The binder covers a largely helical surface on a carrier domain-containing protein from Streptomyces. Leucines and alanines give this surface a nonpolar middle, with charged and polar side chains around it. The binder is a nanobody (VHH), numbered sequentially along its chain rather than by an antibody scheme.

Target sequence: MEYLGATVEELRELPPHEFRKAVEALVAQEFRTALYMTEDEELPLDVGFFDLGLTSLRLSDIKQVLETRLQQEIDIAVLFRRPTVGQLIDYLSGE

Starting binder: DVQLQASGGGSVQAGGSLRLSCVASQNLSTFMLLGWYRQVPGSQRERVALILLSFISYAGSVEGRFTISRDNAKNSIYLQMNNLKPEDSAVYYCRAAGSGDYWGQGTQVTVSS

Structure prediction before any mutation:
């Protein structure tokens, strides 16, 4: 099981726009993995999670991984209110 | 256990260039964060540059002059340092982090005016 540990604390000390880019990289990697995409493929940021082909189980797995890596709980209600990758990034980087 | 071997330091006159290398004992793809840090005696170690997955960040004092890169085929992390200044003099450490947090032994960079 991977985690960043003290590295997450270091990332949170970056200027806000750099922290957002770090969050974008972490989130995009998990969604690309779950969607069997390469790093060269453009990840749709404006498409709903289920319209991308994710199941509720797969989305729950992504949530758990992101919580571990960011050392932050993600309220499941957020995934329903903000159902796109772009909206999730906005939510996670606003902290 | 992961070993990081740093090299490429040395003495150079201001305005010069150096390229630091760091060779890892295992595949770089197993790490999420790769970076270069530096430390002057009596000061805290400071971040110079990092790669987190697809994201790259530089300290403001080196942006535009330094470039971090990686070569996965050689398990190597590089720091290209151009237009060096005396204030860049320090011991430079490479770092690789993922399931663990590993540091190289350091390589001295000395920039004289």
């Amino acid at each position: 099981m991977e985690y960043l540990g003290a590295t997450v604390e270091e990332l949170r000390e970056l200027p806000p726009h750099e922290f957002r880019k770090a969050v974008e990289a972490l989130v995009a990697q998990e969604f690309r993995t779950a969607l069997y995409m390469t790093e060269d493929e453009e990840l749709p940021l404006d498409v709903g999670f289920f319209d991308l082909g994710l199941t509720s189980l797969r989305l729950s797995d992504i949530k758990q991984v992101l919580e571990t890596r960011l050392q932050q709980e993600i309220d499941i209600a957020v995934l329903f209110r903000r159902p796109t990758v772009g909206q999730l990034i906005d939510y996670l980087s606003g902290e | 256990d992961v070993q990081l071997q740093a090299s490429g330091g040395g003495s150079v006159q201001a305005g010069g260039s150096l390229r630091l290398s760091c060779v890892a004992s295992q595949n770089l793809s197993t790490f999420m964060l790769l970076g270069w840090y530096r430390q002057v005696p009596g000061s805290q170690r400071e971040r110079v540059a990092l790669i987190l997955l697809s994201f790259i960040s530089y300290a403001g004092s080196v942006e535009g002059r330094f470039t971090i890169s990686r070569d996965n085929a050689k398990n190597s992390i590089y720091l290209q340092m151009n237009n060096l200044k005396p204030e860049d003099s320090a011991v430079y450490y490479c770092r690789a982090a993922g399931s663990g947090d590993y540091w190289g032994q350091g390589t001295q960079v000395t920039v004289s005016s």

All structures here are computed, and the effect of each sequence change is inferred from prediction rather than measured.

At the start, the binder's CDR2 lays Leu52, Leu53 and Phe55 across the target between Leu11 and Gln29, while its Ser57 hydrogen-bonds to target Glu18. In CDR1, Met32 meets target Leu4 and Arg69, and Leu33 meets target Thr7. Target Glu10 takes a hydrogen bond from framework Tyr37 and a salt bridge from CDR3's Arg95. Each variant is built on, and compared with, the template, meaning the best design so far.

## Variant 1: Leu53 to Phe

If Leu53 to Phe is applied in CDR2, predicted binding goes up. The leucine lies against target Ala25, Leu26 and Gln29; the ring keeps those neighbours and reaches Arg69, while binder Met32 picks up target Leu26. A broader nonpolar side chain probably covers this patch more fully. The variant becomes the template.

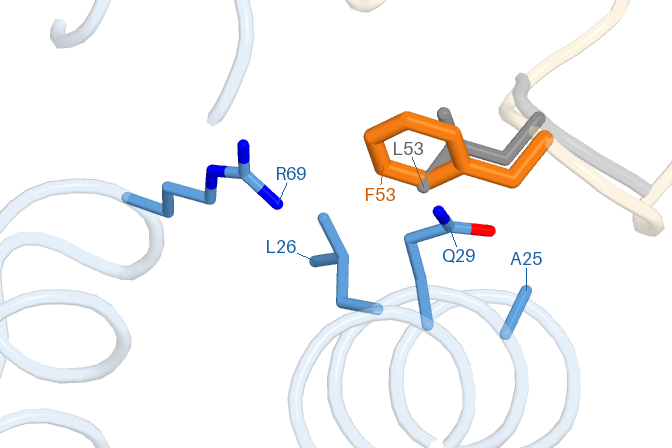
Leu53 to Phe beside target Ala25, Leu26, Gln29 and Arg69, with the old side chain gray, the new one orange and target residues blue. Each close-up shows one of several predicted models, with close polar atoms joined by dashes; the text follows the consensus of the predictions, so the two can differ.

## Variant 2: Ser99 to Asp, Gly100 to Leu

The variant with Ser99 to Asp and Gly100 to Leu brings no predicted gain or loss. Both original CDR3 residues only graze target Tyr3. Asp99 does the same, while Leu100 settles against the tyrosine and binder Phe53 loses target Arg69. The added packing yields no net benefit, and the template stays.

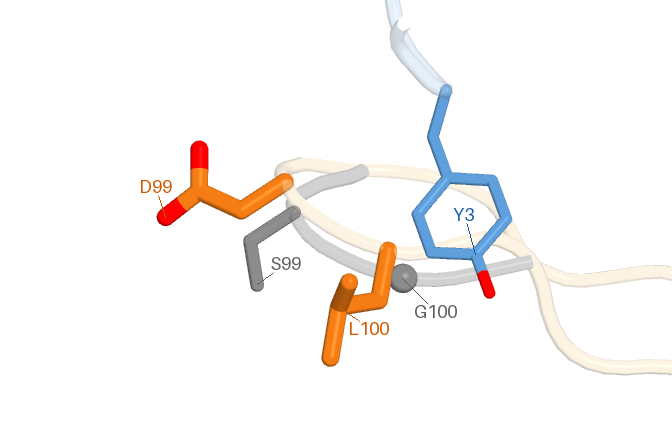
Ser99 to Asp and Gly100 to Leu, shown with target Tyr3.

## Variant 3: Ser54 to Thr

The interaction made by the Ser54 to Thr variant is predicted to keep about the template's strength. Either side chain at this CDR2 position just brushes target Ala25, so the extra methyl group seems to have little to do. Binder Phe53 again lets go of target Arg69. Serine is retained.

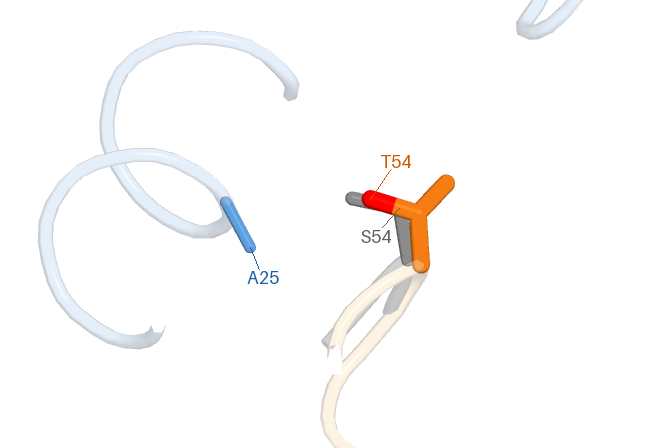
Ser54 to Thr next to target Ala25.

## Variant 4: Leu33 to Thr, Phe55 to Gln

The model suggests that Leu33 to Thr with Phe55 to Gln leaves affinity far lower than before. In the template, Leu33 rests on target Thr7, and Phe55 sits among target Leu14, Glu18, Lys21 and Ala22. The variant cannot be placed reliably on the target and is set aside. Making both side chains polar plausibly costs nonpolar packing, though their shares cannot be separated.

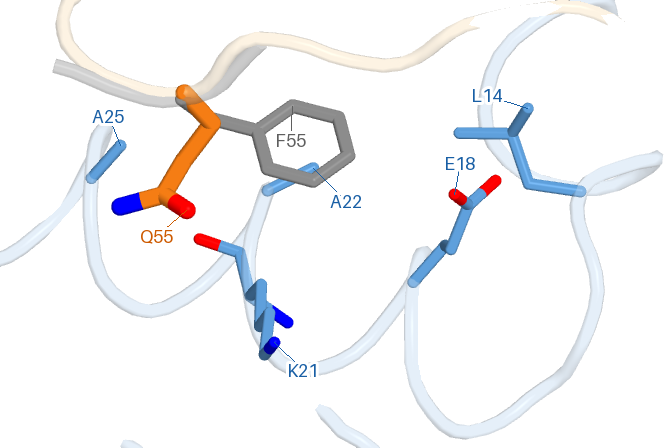
Phe55 to Gln, laid onto the template's pose, with target Leu14, Glu18, Lys21, Ala22 and Ala25.

## Variant 5: Leu52 to Ala

If Leu52 to Ala is tested, it is expected to come out level with the template. The leucine spans target Leu11, Ala22 and Leu26, whereas alanine reaches only Leu11. Binder Leu33 and Phe53 move onto Leu11 too, and Met32 exchanges target Leu26 and Arg69 for Val8. This repacking may offset the missing bulk. The template keeps its leucine.

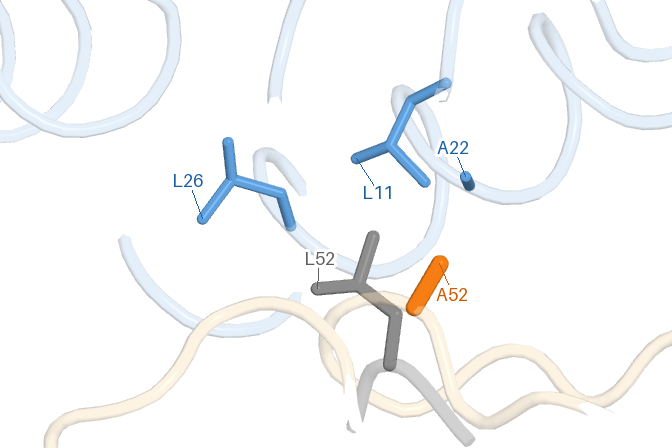
Leu52 to Ala among target Leu11, Ala22 and Leu26.

## Variant 6: Phe55 to Asn, Ser99 to Thr

Consider Phe55 to Asn with Ser99 to Thr, which greatly worsens predicted binding. No dependable pose emerges, and the pair is dropped. Ser99 has only a glancing contact with target Tyr3, so suspicion falls on position 55, where a short amide is unlikely to cover target Leu14 and Ala22 as the ring does. The pairing leaves that unproven.

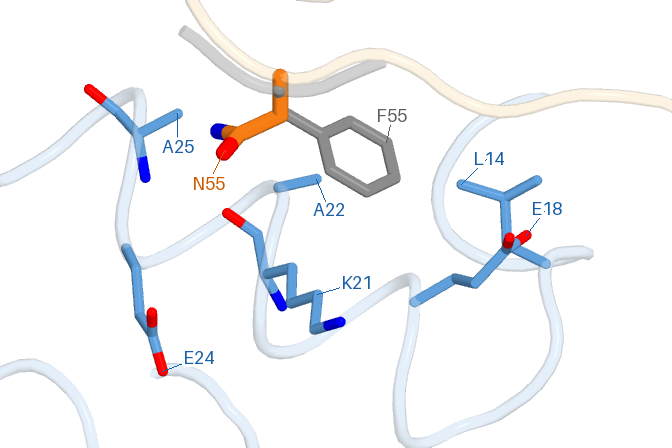
Phe55 to Asn, overlaid on the template's pose, with target Leu14, Glu18, Lys21, Ala22, Glu24 and Ala25.

## Variant 7: Met32 to Gln, Phe55 to Ser

If Met32 to Gln and Phe55 to Ser are applied together, predicted binding falls steeply. The template's Met32 touches target Leu4, Thr7, Leu26 and Arg69, so this variant puts polar groups at separate packing sites in CDR1 and CDR2. Its position on the target is unresolved, and either replacement could be responsible. Neither is kept.

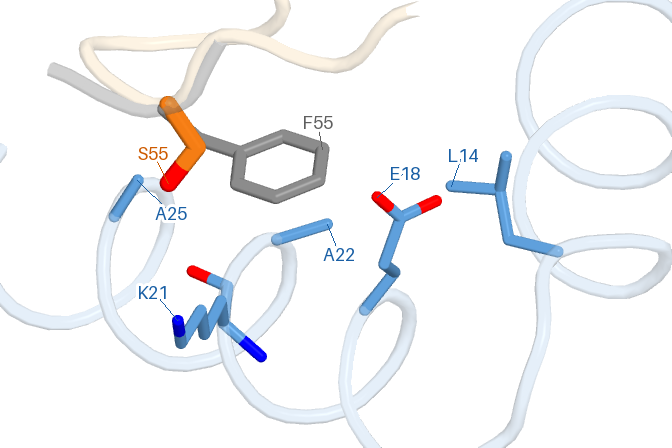
Phe55 to Ser, placed on the template's pose, with target Leu14, Glu18, Lys21, Ala22 and Ala25.

## Variant 8: Phe55 to Trp

The Phe55 to Trp variant is predicted to bind the target less well. Tryptophan still meets target Leu14, Glu18, Lys21 and Ala22, but binder Phe53 loses target Ala25 and Arg69, and Met32 loses target Leu26. The larger ring may fit only by disturbing its neighbours, which suggests that shape matters here alongside nonpolar character. Phe55 stays.

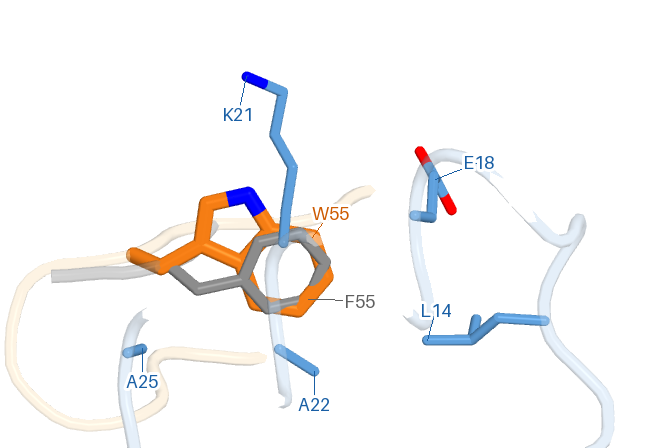
Phe55 to Trp among target Leu14, Glu18, Lys21, Ala22 and Ala25.

## Variant 9: Ser54 to Phe

The interaction made by the Ser54 to Phe variant loses predicted strength against the template. Serine skims target Ala25; the ring instead skims Gln29, without finding real packing. Next door, binder Phe55 comes away from target Leu14. Bulk at position 54 appears to unsettle the loop for no return, so it is not adopted.

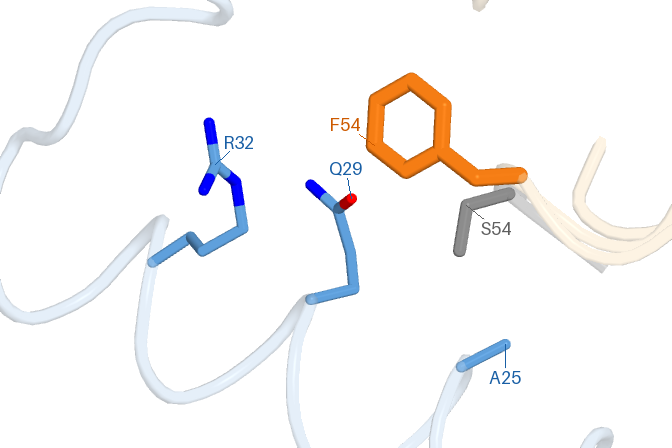
Ser54 to Phe near target Ala25, Gln29 and Arg32.

## Variant 10: Ser99 to Asp

The model suggests that Ser99 to Asp alone leaves affinity about where it was. The serine's faint contact with target Tyr3 becomes hydrogen bonding, including through the backbone. Such bonds may do little more than replace bonds to water. The template is unchanged.

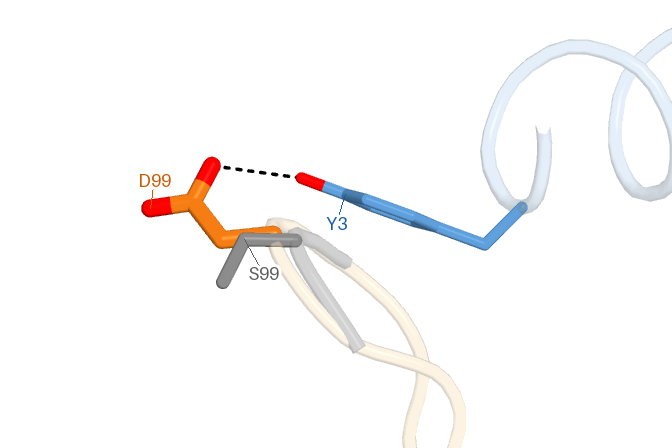
Ser99 to Asp beside target Tyr3.

## Variant 11: Leu33 to Ser, Asp101 to Ile

If Leu33 to Ser is tested with Asp101 to Ile, the pair is expected to come out behind the template. Position 33 trades packing on target Thr7 for a hydrogen bond to Glu10, and position 101 moves from target Tyr3 to Ala6. Binder Met32 gains Tyr3 but loses target Leu26, while Tyr37 and Leu52 lose packing on target Glu10 and Ala22 respectively. The new contacts apparently fail to repay these losses, and both replacements are left out.

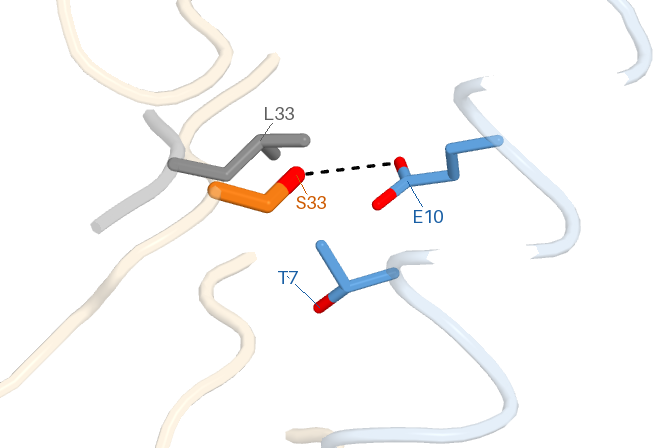
Leu33 to Ser with target Thr7 and Glu10.

## Variant 12: Ala97 to Ile

Consider Ala97 to Ile, which improves predicted binding. In CDR3, the alanine hardly reaches target Thr7, whereas isoleucine packs against Ala6 on the same helix. The larger nonpolar side chain probably fills unused space. Binder Phe53 loses target Arg69, so that contact seems dispensable. This variant becomes the template, carrying Phe53 and Ile97.

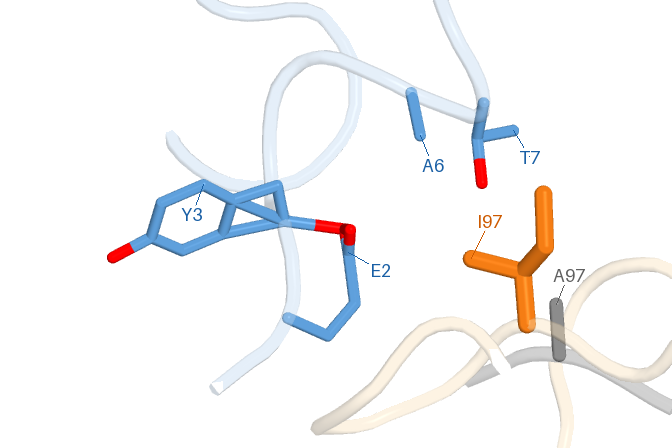
Ala97 to Ile beside target Glu2, Tyr3, Ala6 and Thr7.

## Variant 13: Ser54 to Thr

If Ser54 to Thr is applied to this newer template, predicted binding stays essentially flat. Threonine keeps the serine's slight contact with target Ala25 and adds an equally slight one with Glu39. As before, the position seems too peripheral for a small change to matter, and serine remains.

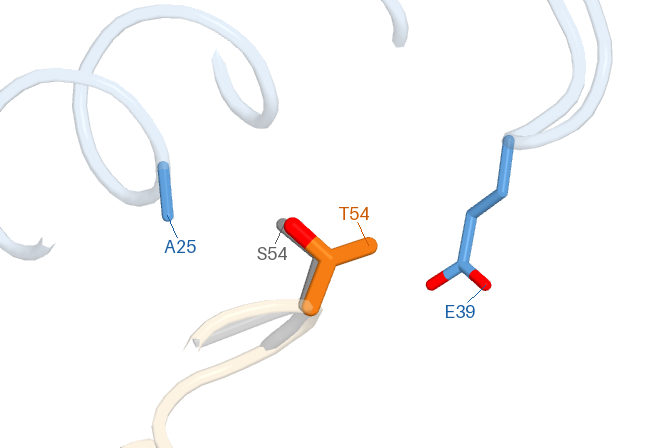
Ser54 to Thr with target Ala25 and Glu39.

## Variant 14: Ile97 to Leu, Ser99 to Glu

The variant with Ile97 to Leu and Ser99 to Glu is predicted to bind better, and becomes the template. Position 97 shifts from target Ala6 onto Tyr3 and Thr7. Position 99, formerly just grazing target Glu2 and Tyr3, makes a backbone hydrogen bond to Tyr3.

Binder Arg95 also gains a hydrogen bond to target Thr7, and Asp101 gains packing on Tyr3. Binder Met32 and Leu33 ease off Thr7, and Leu52 leaves target Leu11. CDR3 seems better seated on the helix, but the credit belongs to the pair, since neither replacement is tried alone.

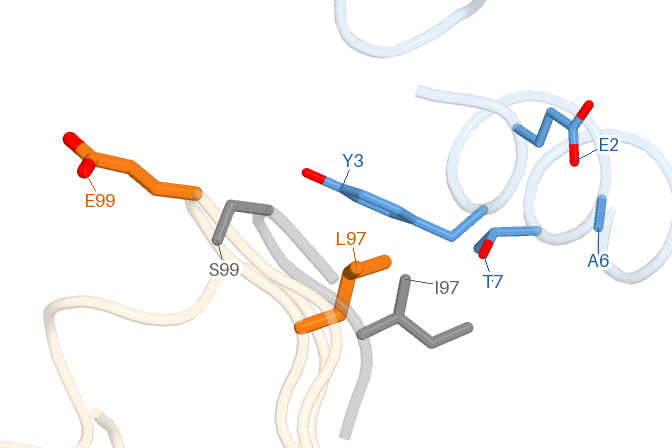
Ile97 to Leu and Ser99 to Glu with target Glu2, Tyr3, Ala6 and Thr7.

## Variant 15: Leu33 to Val

The interaction made by the Leu33 to Val variant is predicted to be far weaker than the template's. Leucine now only brushes target Thr7, and valine brushes Thr7 and Leu11, so the direct contacts do not explain the drop. Elsewhere, binder Met32 gains target Thr7 and Leu26, Leu52 swaps Leu26 for Leu11, Arg95 loses its bond to Thr7, and Leu97 leaves target Tyr3. Leu33 may help position the surrounding loops, and it is retained.

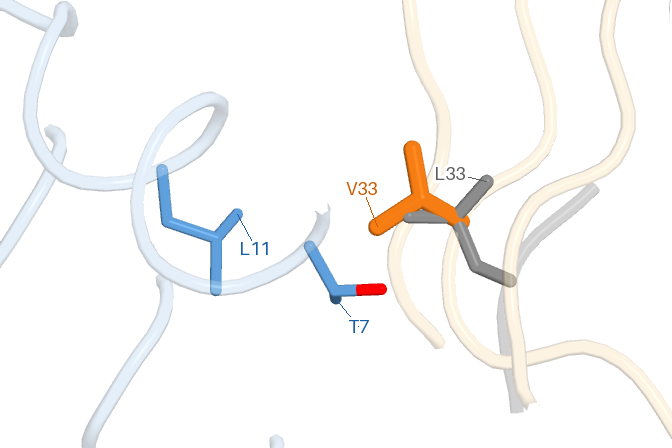
Leu33 to Val near target Thr7 and Leu11.

## Variant 16: Ser57 to Asp

The model suggests that Ser57 to Asp leaves affinity much lower than before. The serine hydroxyl hydrogen-bonds to target Glu18. Aspartate would normally be unable to donate that bond and would bring a like charge close to the glutamate, a plausible reason why no credible pose is found. Ser57 stays.

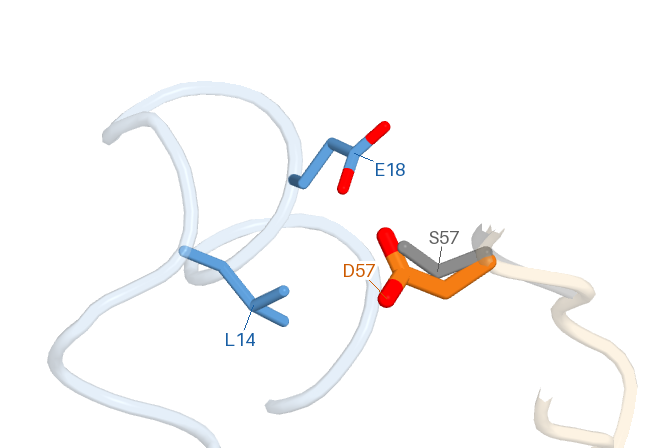
Ser57 to Asp, laid onto the template's pose, with target Leu14 and Glu18.

## Variant 17: Phe55 to Ile, Ser57 to Lys

If Phe55 to Ile and Ser57 to Lys are tested together, they are expected to come out far behind the template. Isoleucine is nonpolar but lacks the flat ring that lies among target Leu14, Glu18, Lys21 and Ala22. Lysine complements the charge of Glu18 but may be too long to replace serine's hydrogen bond. With no trustworthy pose, the cause remains open, and both are discarded.

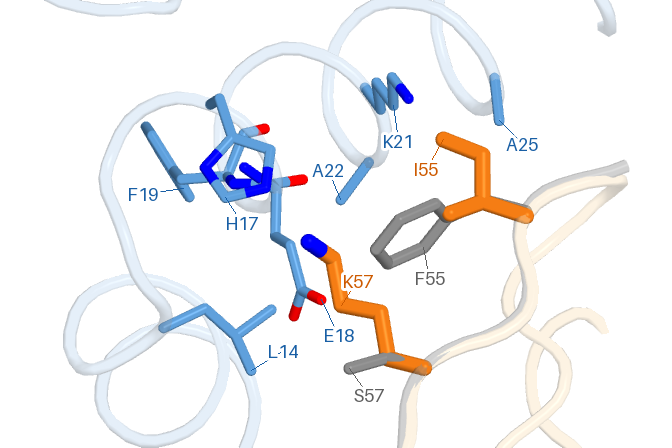
Phe55 to Ile and Ser57 to Lys, overlaid on the template's pose, with target Leu14, His17, Glu18, Phe19, Lys21, Ala22 and Ala25.

## Variant 18: Leu97 to Lys

Consider Leu97 to Lys, which sharply worsens predicted binding. The side chain leaves target Tyr3 and Thr7 for Glu10 and Leu11, forming a salt bridge with Glu10, and the binder's pose shifts. Binder Tyr37 loses both its hydrogen bond and its packing with Glu10, and Met32 moves from target Arg69 to Gln71. The new charge pair seems to come at the expense of a better arrangement, so Leu97 is kept.

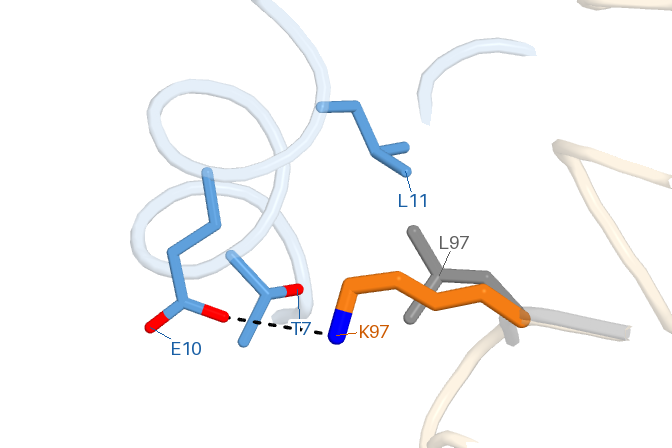
Leu97 to Lys, with the old binder laid onto the new pose, beside target Thr7, Glu10 and Leu11.

## Variant 19: Leu33 to Lys

If Leu33 to Lys is applied, predicted binding goes down severely. The leucine's contact with target Thr7 is slight, yet the variant has no convincing placement, despite target Glu10 being nearby. Together with the valine result, this suggests that leucine's particular shape supports the interface. The template stands.

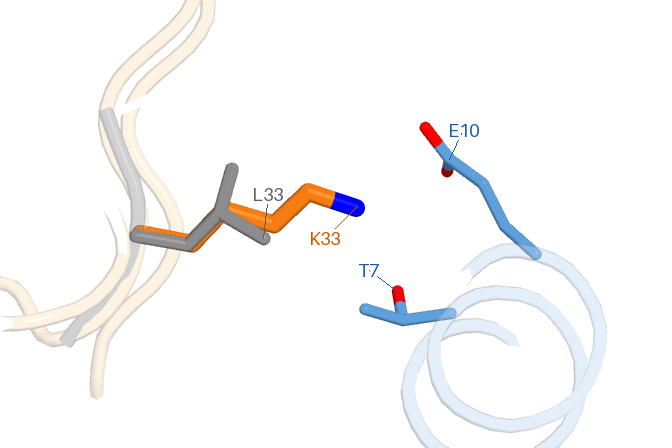
Leu33 to Lys, placed on the template's pose, with target Thr7 and Glu10.

## What this target wants

The best design is variant 14, which differs from the start by Leu53 to Phe, Ala97 to Leu and Ser99 to Glu. It is predicted to bind far better than the starting nanobody, with moderate confidence in the modelled interface.

Final binder: DVQLQASGGGSVQAGGSLRLSCVASQNLSTFMLLGWYRQVPGSQRERVALILFSFISYAGSVEGRFTISRDNAKNSIYLQMNNLKPEDSAVYYCRALGEGDYWGQGTQVTVSS

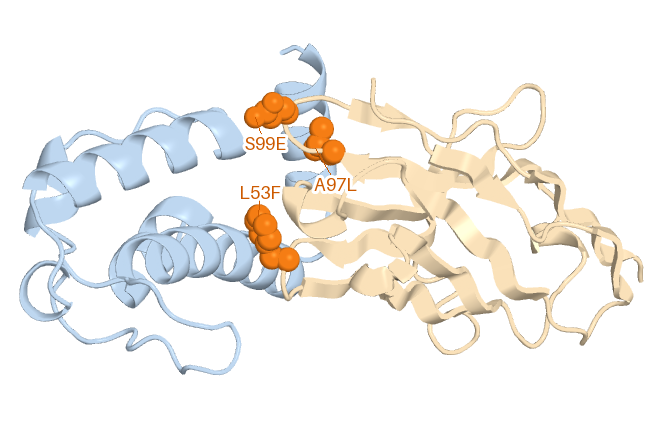
The final complex, with the target pale blue, the binder pale orange and side chains that differ from the start as orange spheres.

In CDR2, the predictions favor Phe53 over target Ala25, Leu26 and Gln29, and Phe55 among target Leu14, Glu18, Lys21 and Ala22. Every variant lacking Phe55 fares worse, although only tryptophan is tried alone. Position 57 suits a small neutral hydrogen-bond donor facing target Glu18. Position 54 accepts serine or threonine, and position 52 tolerates alanine in the one template where it is tried.

In CDR3, they favor a branched nonpolar side chain at position 97, best as leucine paired with Glu99, against target Tyr3 and Thr7. Binder Tyr37 and Arg95 hold target Glu10 in both the starting and final designs, though neither is varied. In CDR1, Leu33 is worth preserving despite its light contact.

The predictions argue against more bulk at binder positions 54 and 55, aspartate at 57, valine or lysine at 33, and lysine at 97. An added hydrogen bond or salt bridge does not by itself improve predicted binding here; the favored designs add nonpolar coverage while keeping the polar contacts to target Glu10 and Glu18.